A flavodoxin surface made of loops and short stretches of helix poses a mixed chemical problem. At this site, on the protein from Porcincola intestinalis, tryptophans and methionines lie among charged and polar side chains. A binder has to cover the greasy parts while leaving the polar groups with partners or with water.

The target: MHGLWEKDLTEPEKAPTKVLVSYFSTDGGTKQVAETVAEVTGGDLFEIAPKVPYTDDDLDWTDRSSRSNQEMHDDSARPELAKSLEDAGKYDIIFVGFPIWWGMTPKAVFTFFDGLDLGGKTIIPFCTSGGSKASMVDKDFDQNVKGAAKILPANLLNGKPDKEEIEKWVRGLGL

The starting design, a 66-residue minibinder: HVTPEEYAMLMELKAEQKDKHWEAIDIAKALEKSSSETVKENATQLAYDLRDAYIDFLEVIQNIIN

Predicted starting complex, target first:
């Protein structure tokens, strides 16, 4: 028998927390983490997808003129998205996953938040990297994402975290 | 907080370091095309090290300016 733990219902009854698990992913690594977070939380998945998909040339961080580098070196860049989140008002918690670019957040993530009313919501960022620093992510988020009730420090998930590691993190949040 | 003159000096330094960074990345990319596997592997590591150093530099600038 391999069941999940059920919550002890002797605690005061609360309305269920509605969770969104949003993510921006180019190679599928962040997507896999987001899928596990959605499984653990029972949350809805939403892909933050640019209207024009990034090509391999667009993602070449060693090319100064690449689309990704041009975006990351322009503080005002807001790449257009393929779709909008419908009925965002129902969510209490928004997880948001992304790869780290230049120690910061890909600008498409900020386009996503610019389109939302974040009043009353908790934002839980998580980021993936092949070993790069996340040193500016928290400041970058605070500067660019306004109106949320709370933004947690971003969780850096280096090295392709397994399901158990992700589950431990998410359950530790006490949602 | 920095003065307007200090801010202008920091912005000039940032622009110069950006140009030097991309010149260094271009050198690392050229070395990645070497016939030597050792040079190619070290060039790839050099490019990553240059990126991390530039990120550290940008963080220091951001902290000075607030």
């Amino acid at each position: 028998m391999h069941g999940l733990w059920e919550k002890d219902l002797t605690e005061p009854e609360k309305a269920p927390t509605k969770v969104l698990v949003s993510y921006f992913s180019t190679d599928g690594g962040t997507k896999q983490v987001a899928e596990t977070v959605a499984e653990v939380t029972g949350g809805d998945l939403f892909e933050i997808a640019p209207k024009v998909p990034y090509t391999d040339d667009d993602l070449d961080w060693t090319d100064r003129s690449s689309r990704s580098n041009q975006e990351m070196h322009d503080d005002s860049a807001r790449p257009e998205l393929a779709k909008s989140l419908e009925d965002a008002g129902k969510y209490d918690i928004i997880f948001v996953g992304f790869p780290i670019w230049w120690g910061m957040t890909p600008k498409a993530v900020f386009t996503f938040f610019d389109g939302l009313d974040l009043g009353g919501k908790t934002i839980i960022p998580f980021c993936t990297s092949g070993g790069s620093k996340a040193s500016m992510v928290d400041k970058d988020f605070d500067q660019n994402v306004k109106g949320a009730a709370k933004i947690l420090p971003a969780n850096l998930l280096n090295g392709k975290p397994d399901k158990e590691e992700i589950e431990k993190w998410v359950r530790g949040l006490g949602l | 907080h920095v003065t307007p003159e200090e801010y202008a000096m920091l912005m000039e330094l940032k622009a110069e370091q950006k140009d030097k960074h991309w010149e260094a990345i271009d050198i690392a990319k050229a070395l990645e095309k070497s016939s030597s596997e050792t040079v190619k592997e070290n060039a790839t590591q050099l490019a990553y090290d240059l990126r991390d150093a530039y990120i550290d530099f940008l963080e220091v600038i951001q902290n000075i300016i607030n």

The binder's first helix lies along the target's W61 to R64 loop, and its second runs past the target's W102 toward M136 and K139. Every structure and outcome here is a computed prediction, with no assay behind it. Each round changes the binder and compares it with the running best, initially the starting design.

Round 1. Are K29H, A47M and R51I bad news for predicted binding?

Prediction: Yes, bad news. Binder K29 rests against target T62, A47 grazes target W61, and R51 lies against target W61 and W102. The variant cannot be placed reliably, so its contacts are unknown. Isoleucine may lack the reach and flat, charged tip that suit arginine to tryptophan rings.

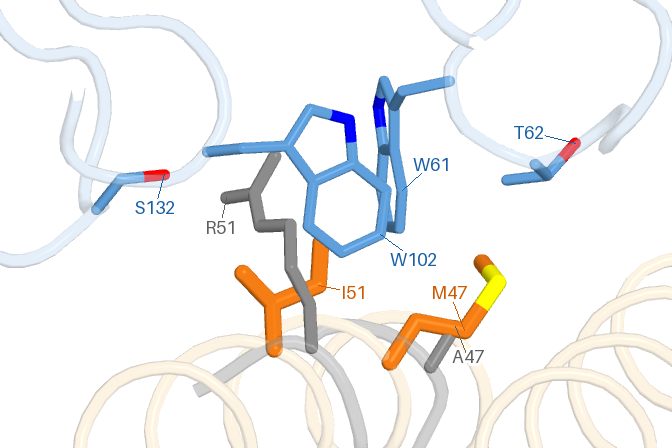
R51I and A47M near target W61, T62 and W102, with old side chains gray, new ones orange and target residues blue. Here and below, any dashes link polar atoms that lie close in one sampled model; the text goes by what most predictions agree on, which may be fewer bonds.

Round 2. Would you class I25V, K29G and Y48F together as enhancing, reducing or neutral for predicted affinity?

Prediction: Affinity-reducing. Binder I25, K29 and Y48 together cover target W61 and T62, and every change removes atoms from that cover. No dependable pose emerges, but thinner packing is a plausible cause, and glycine may also loosen the helix.

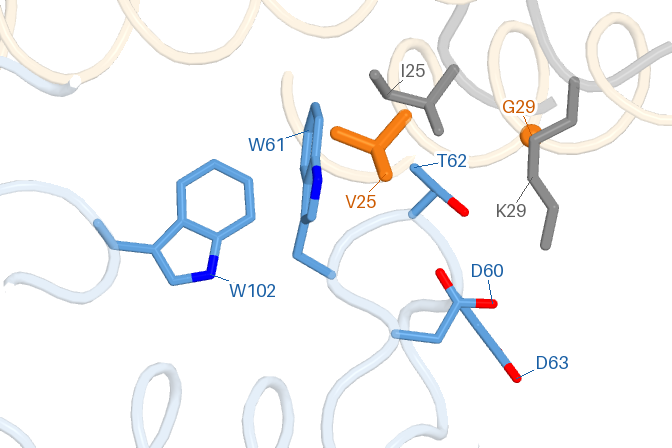
I25V and K29G beside target W61 and T62.

Round 3. Will W22E and K29F let the binder engage the target more strongly in the model?

Prediction: No, far less strongly. Binder W22 spreads across target T62, D63, R64, N69 and W102, while K29 meets T62. The variant's position is uncertain. Glutamate gives up a broad ring and brings negative charge toward target D63, which probably outweighs any attraction to R64.

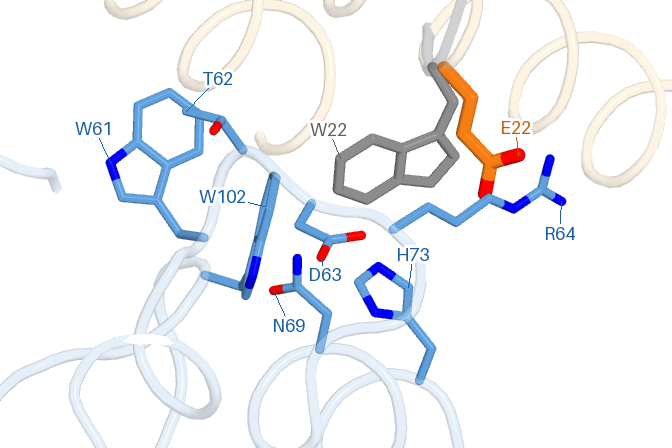
W22E laid onto the earlier pose, near target D63, R64 and W102.

Round 4. Do W22F, E23Y and I55V spell bad news for modelled binding?

Prediction: No, good news, and all three enter the running best. Binder F22 keeps target T62, R64 and W102, trading D63 and N69 for H73. Y23 brushes target R64, where glutamate had no steady contact. V55 holds target W102 but lets go of G103 and M136.

Elsewhere, binder K29 gains a hydrogen bond to target T62, and binder Y54 both packs against and hydrogen-bonds to target H73. The smaller ring at 22 may let the helices settle more closely, although no change is tested alone.

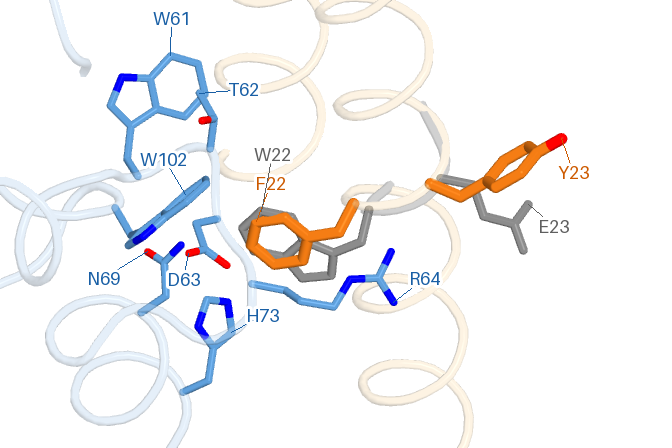
W22F and E23Y near target T62, R64, H73 and W102.

Round 5. Is the pair Y54K and Q62M predicted to enhance affinity, reduce it or leave it alone?

Prediction: It reduces affinity sharply. Binder Y54 packs against target H73 and W102 and supplies the new hydrogen bond, while Q62 lies on target M136 and K139. With no trustworthy pose, the cause is unclear. Losing the tyrosine's hold on H73 may matter in this particular design.

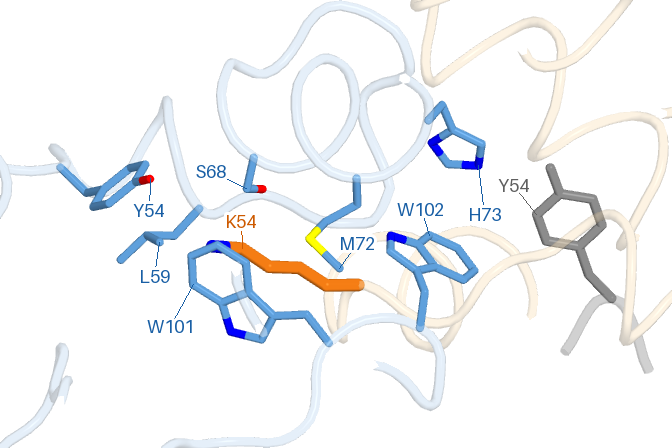
Binder Y54K laid onto the earlier pose, near target H73 and W102.

Round 6. Should F22M, I25K and N63M give stronger predicted engagement?

Prediction: No, much weaker. The changes remove the binder's ring at 22, put a charge where I25 covers target W61 and T62, and give up the hydrogen bond from N63 to target K139. Any of these could explain why the model finds no convincing placement.

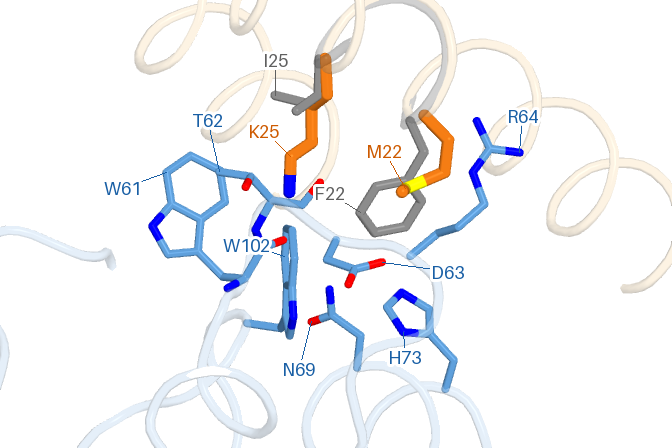
F22M and I25K laid onto the earlier pose, near target W61, T62 and R64.

Round 7. Are K18S and F22N bad news for computed binding?

Prediction: Yes, very bad news. Binder K18 and F22 both lean on target H73, and F22 also reaches T62, R64 and W102. The new contacts cannot be read with confidence, but two short polar side chains would probably leave much of this patch bare.

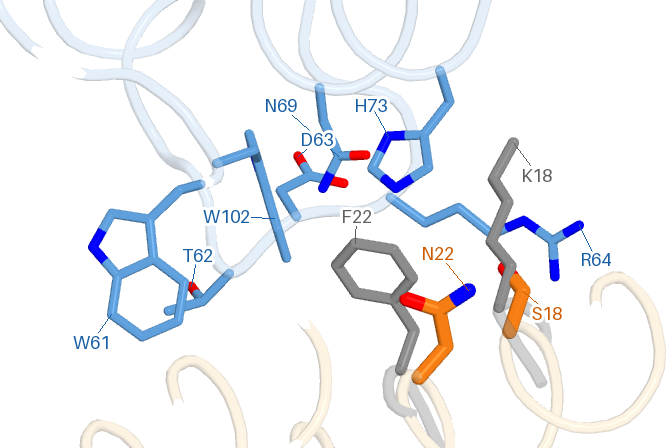
F22N and K18S near target R64, H73 and W102.

Round 8. How would you class D19I, F22L and R51E for predicted affinity: enhancing, reducing or neutral?

Prediction: Strongly reducing, with no settled pose. Binder D19 only skims target R64 at this stage. The likelier costs are leucine's lack of a flat face at 22 and the charge reversal at 51, since the faces of target W61 and W102 suit a cation better than a carboxylate.

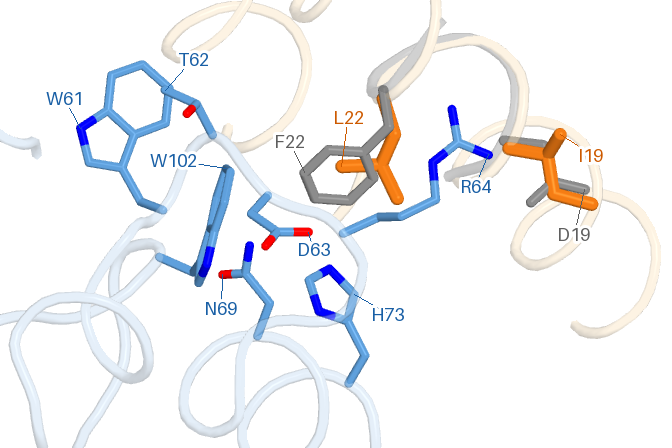
F22L and D19I laid onto the earlier pose, near target R64 and W102.

Round 9. Will K14Q, F22Y and E59Y make the modelled binder engage more strongly?

Prediction: No, less strongly. Binder Y22 keeps only target R64 among phenylalanine's partners. Y59 packs on target S135 and M136 but lacks glutamate's hydrogen bond to S135, and Q14 loses a faint contact with target D75. Binder Y54 also leaves target H73, and binder N66 loses its hydrogen bond to target Q143. The added hydroxyl at 22 may fit poorly and shift the binder.

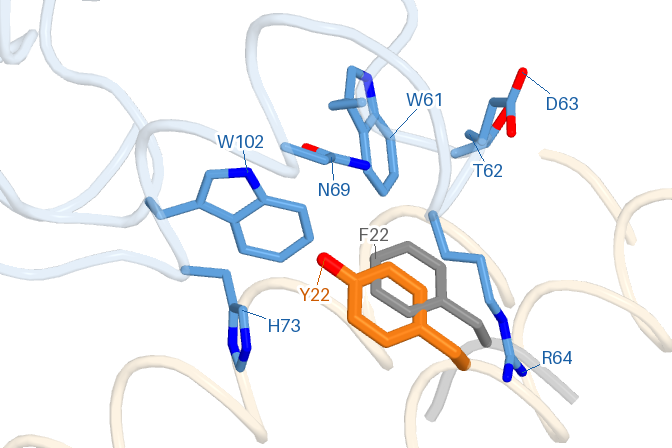
F22Y among target T62, R64, H73 and W102.

Round 10. Is the combination F22W, R51K and Q62S bad news for predicted binding?

Prediction: Yes, bad news. Binder W22 recovers its original contacts, K51 still lies on both target tryptophans, and S62 leaves target M136 and only grazes K139. Binder Y54 loses target H73, while K29 bonds to the backbone of target T62 instead of its side chain. This partial undoing of round 4 hints that phenylalanine fits better, though the shortened 62 may contribute.

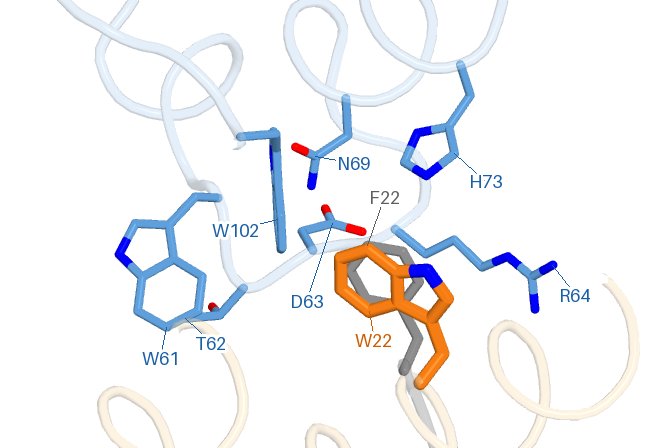
F22W among target T62, D63, R64, N69 and W102.

Round 11. Are F22G, D26Y and N63R expected to be affinity-enhancing, affinity-reducing or neutral?

Prediction: Affinity-reducing, by a wide margin. Glycine strips away the side chain at binder 22, and arginine puts a like charge where N63 bonds to target K139. Binder D26 has no steady contact to lose. The pose is unresolved, so the gap and the repulsion remain inferences.

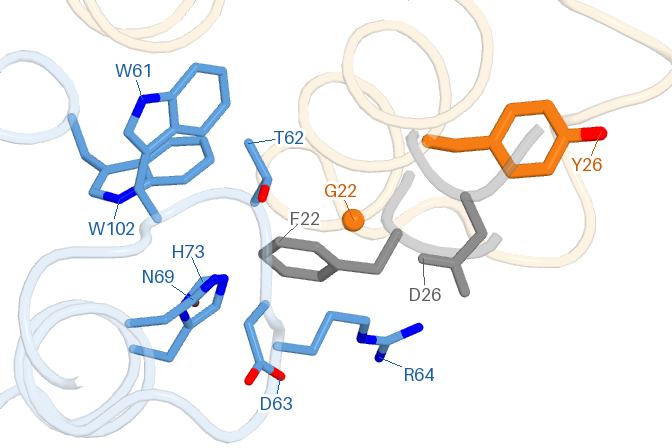
F22G and D26Y near target T62, R64 and W102.

Round 12. Will K18F, Y54K and V55I let the binder engage more strongly in the model?

Prediction: Yes, more strongly, and this becomes the running best. Binder F18 packs on target R64 as well as H73, which lysine already touched. K54 keeps target W102 but gives up H73, and I55, like valine, rests on W102. Binder F22 trades target H73 for D63, while binder D56 and E59 gain packing on target K133 and S135 respectively.

Y54K also appears in the losing round 5, so its company matters. Perhaps F18 takes over the tyrosine's job at H73, while removing a positive charge near target R64.

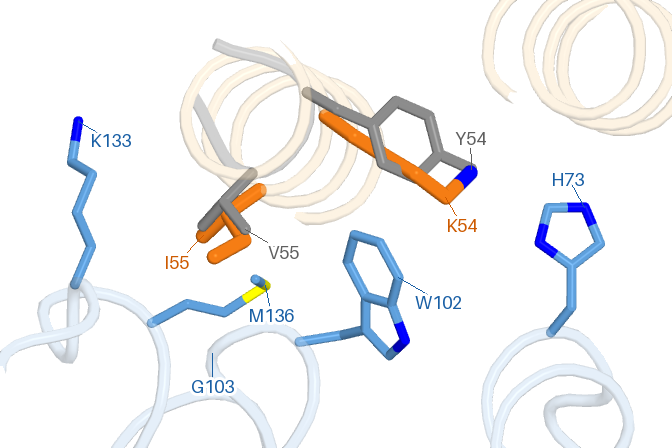
V55I and Y54K near target H73, W102 and M136.

Round 13. Do I25M and A47K mean bad news for computed binding?

Prediction: No, good news, and both join the running best. Binder I25 by now touches only target T62, whereas M25 reaches W61 too. K47 lightly touches both, where alanine grazed only W61, and binder D56 loses its packing on target K133. A longer, flexible, nonpolar side chain at 25 plausibly covers the tryptophan better, though the two changes share the credit.

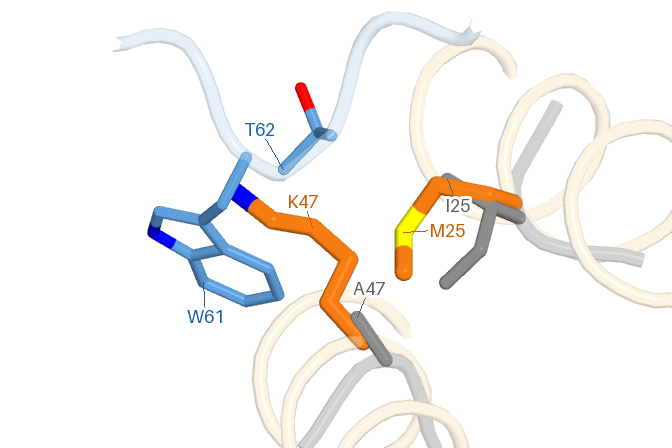
I25M and A47K beside target W61 and T62.

Round 14. Would you class E12K with Q62M as enhancing, reducing or neutral for predicted affinity?

Prediction: Affinity-enhancing, and the running best takes both. Binder M62 keeps glutamine's contacts with target M136 and K139 and adds D140. Methionine suits another methionine and the hydrocarbon stem of a lysine. Position 12 has no steady target contact either way, so M62 is the likelier contributor, although a charge effect is possible. Its loss in round 5 comes with a different partner and background.

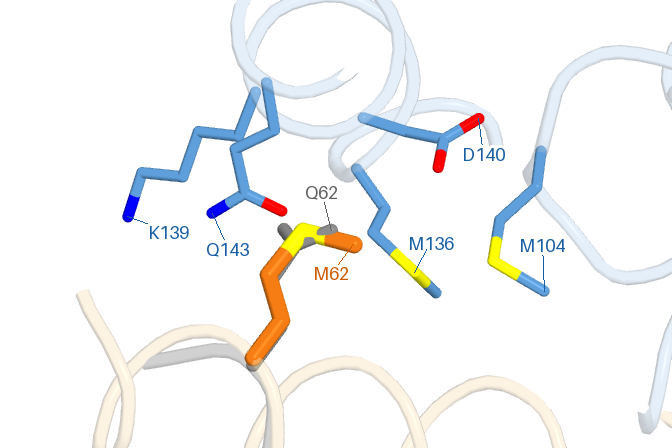
Q62M near target M136, K139 and D140.

Round 15. Should M25S, K29Y and L58Y strengthen predicted engagement?

Prediction: No, they weaken it greatly, and the variant has no reliable placement. Serine is probably too short to replace binder M25 on target W61 and T62. Tyrosine seems unlikely to reproduce K29's hydrogen bonds to the backbone and side chain of T62, and it may crowd the spot where binder L58 meets target M136.

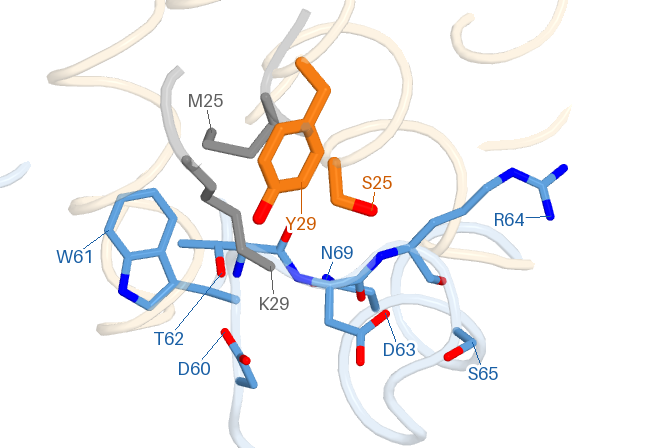
K29Y and M25S laid onto the earlier pose, near target W61 and T62.

Round 16. Are F22A and E59G bad news for modelled binding?

Prediction: Yes, very bad news. Binder F22 now covers target T62, D63, R64 and N69. Binder E59 forms a salt bridge with target K133, hydrogen-bonds to S135 and packs on M136. Cutting both back probably weakens the grip of both helices, and no clear pose remains.

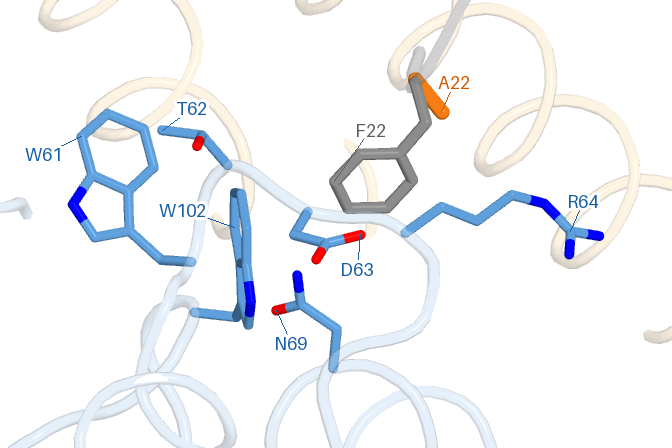
F22A laid onto the earlier pose, near target T62, D63, R64 and N69.

Round 17. Is the pair Y7W and K29E predicted to be affinity-enhancing, affinity-reducing or neutral?

Prediction: Strongly affinity-reducing. Binder W7 loses only tyrosine's slight touch on target D75. E29 still hydrogen-bonds to target T62, but the backbone bond and the packing disappear. Glutamate cannot donate a hydrogen bond as lysine does, and nearby target D60 and D63 probably repel it.

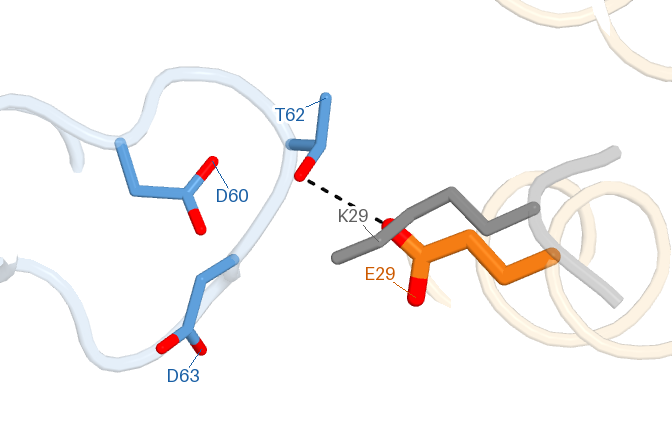
K29E near target D60, T62 and D63.

The overall best is the design from round 14, with a confidently modelled interface and far better predicted binding than the start. It carries E12K, K18F, W22F, E23Y, I25M, A47K, Y54K and Q62M, with position 55 back at isoleucine.

The final design: HVTPEEYAMLMKLKAEQFDKHFYAMDIAKALEKSSSETVKENATQLKYDLRDAKIDFLEVIMNIIN

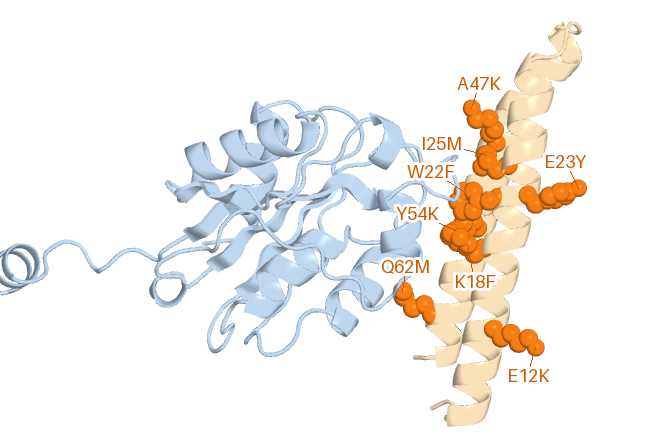
The final complex, with the target pale blue, the binder pale orange and side chains that differ from the start as orange spheres.

So what does this target want? Because changes always come in groups, the lessons are patterns. On the first helix, the predictions favor phenylalanine at 22 against the target's T62 to R64 stretch, another at 18 over R64 and H73, and methionine at 25 across W61 and T62. They favor lysine at 29 as a hydrogen-bond donor to T62, since every variant that replaces it loses. Binder K14 and D19 add salt bridges to target D75 and R64.

On the second helix, they favor enclosing target W61 and W102 with binder Y48, R51, K54 and I55, helped by H21 from the first helix. Target M136 takes nonpolar cover from binder L58 and M62. Around it, binder D56 and E59 pair with target K133, E59 bonds to S135, and binder N63 bonds to target K139.

The predictions disfavor small, polar or non-aromatic side chains at 22, and even tyrosine and tryptophan appear only in variants that fall short of phenylalanine. They also argue against shrinking or charging 25, placing acids at 29 or 51, and giving up the hydrogen bonds at 59 and 63.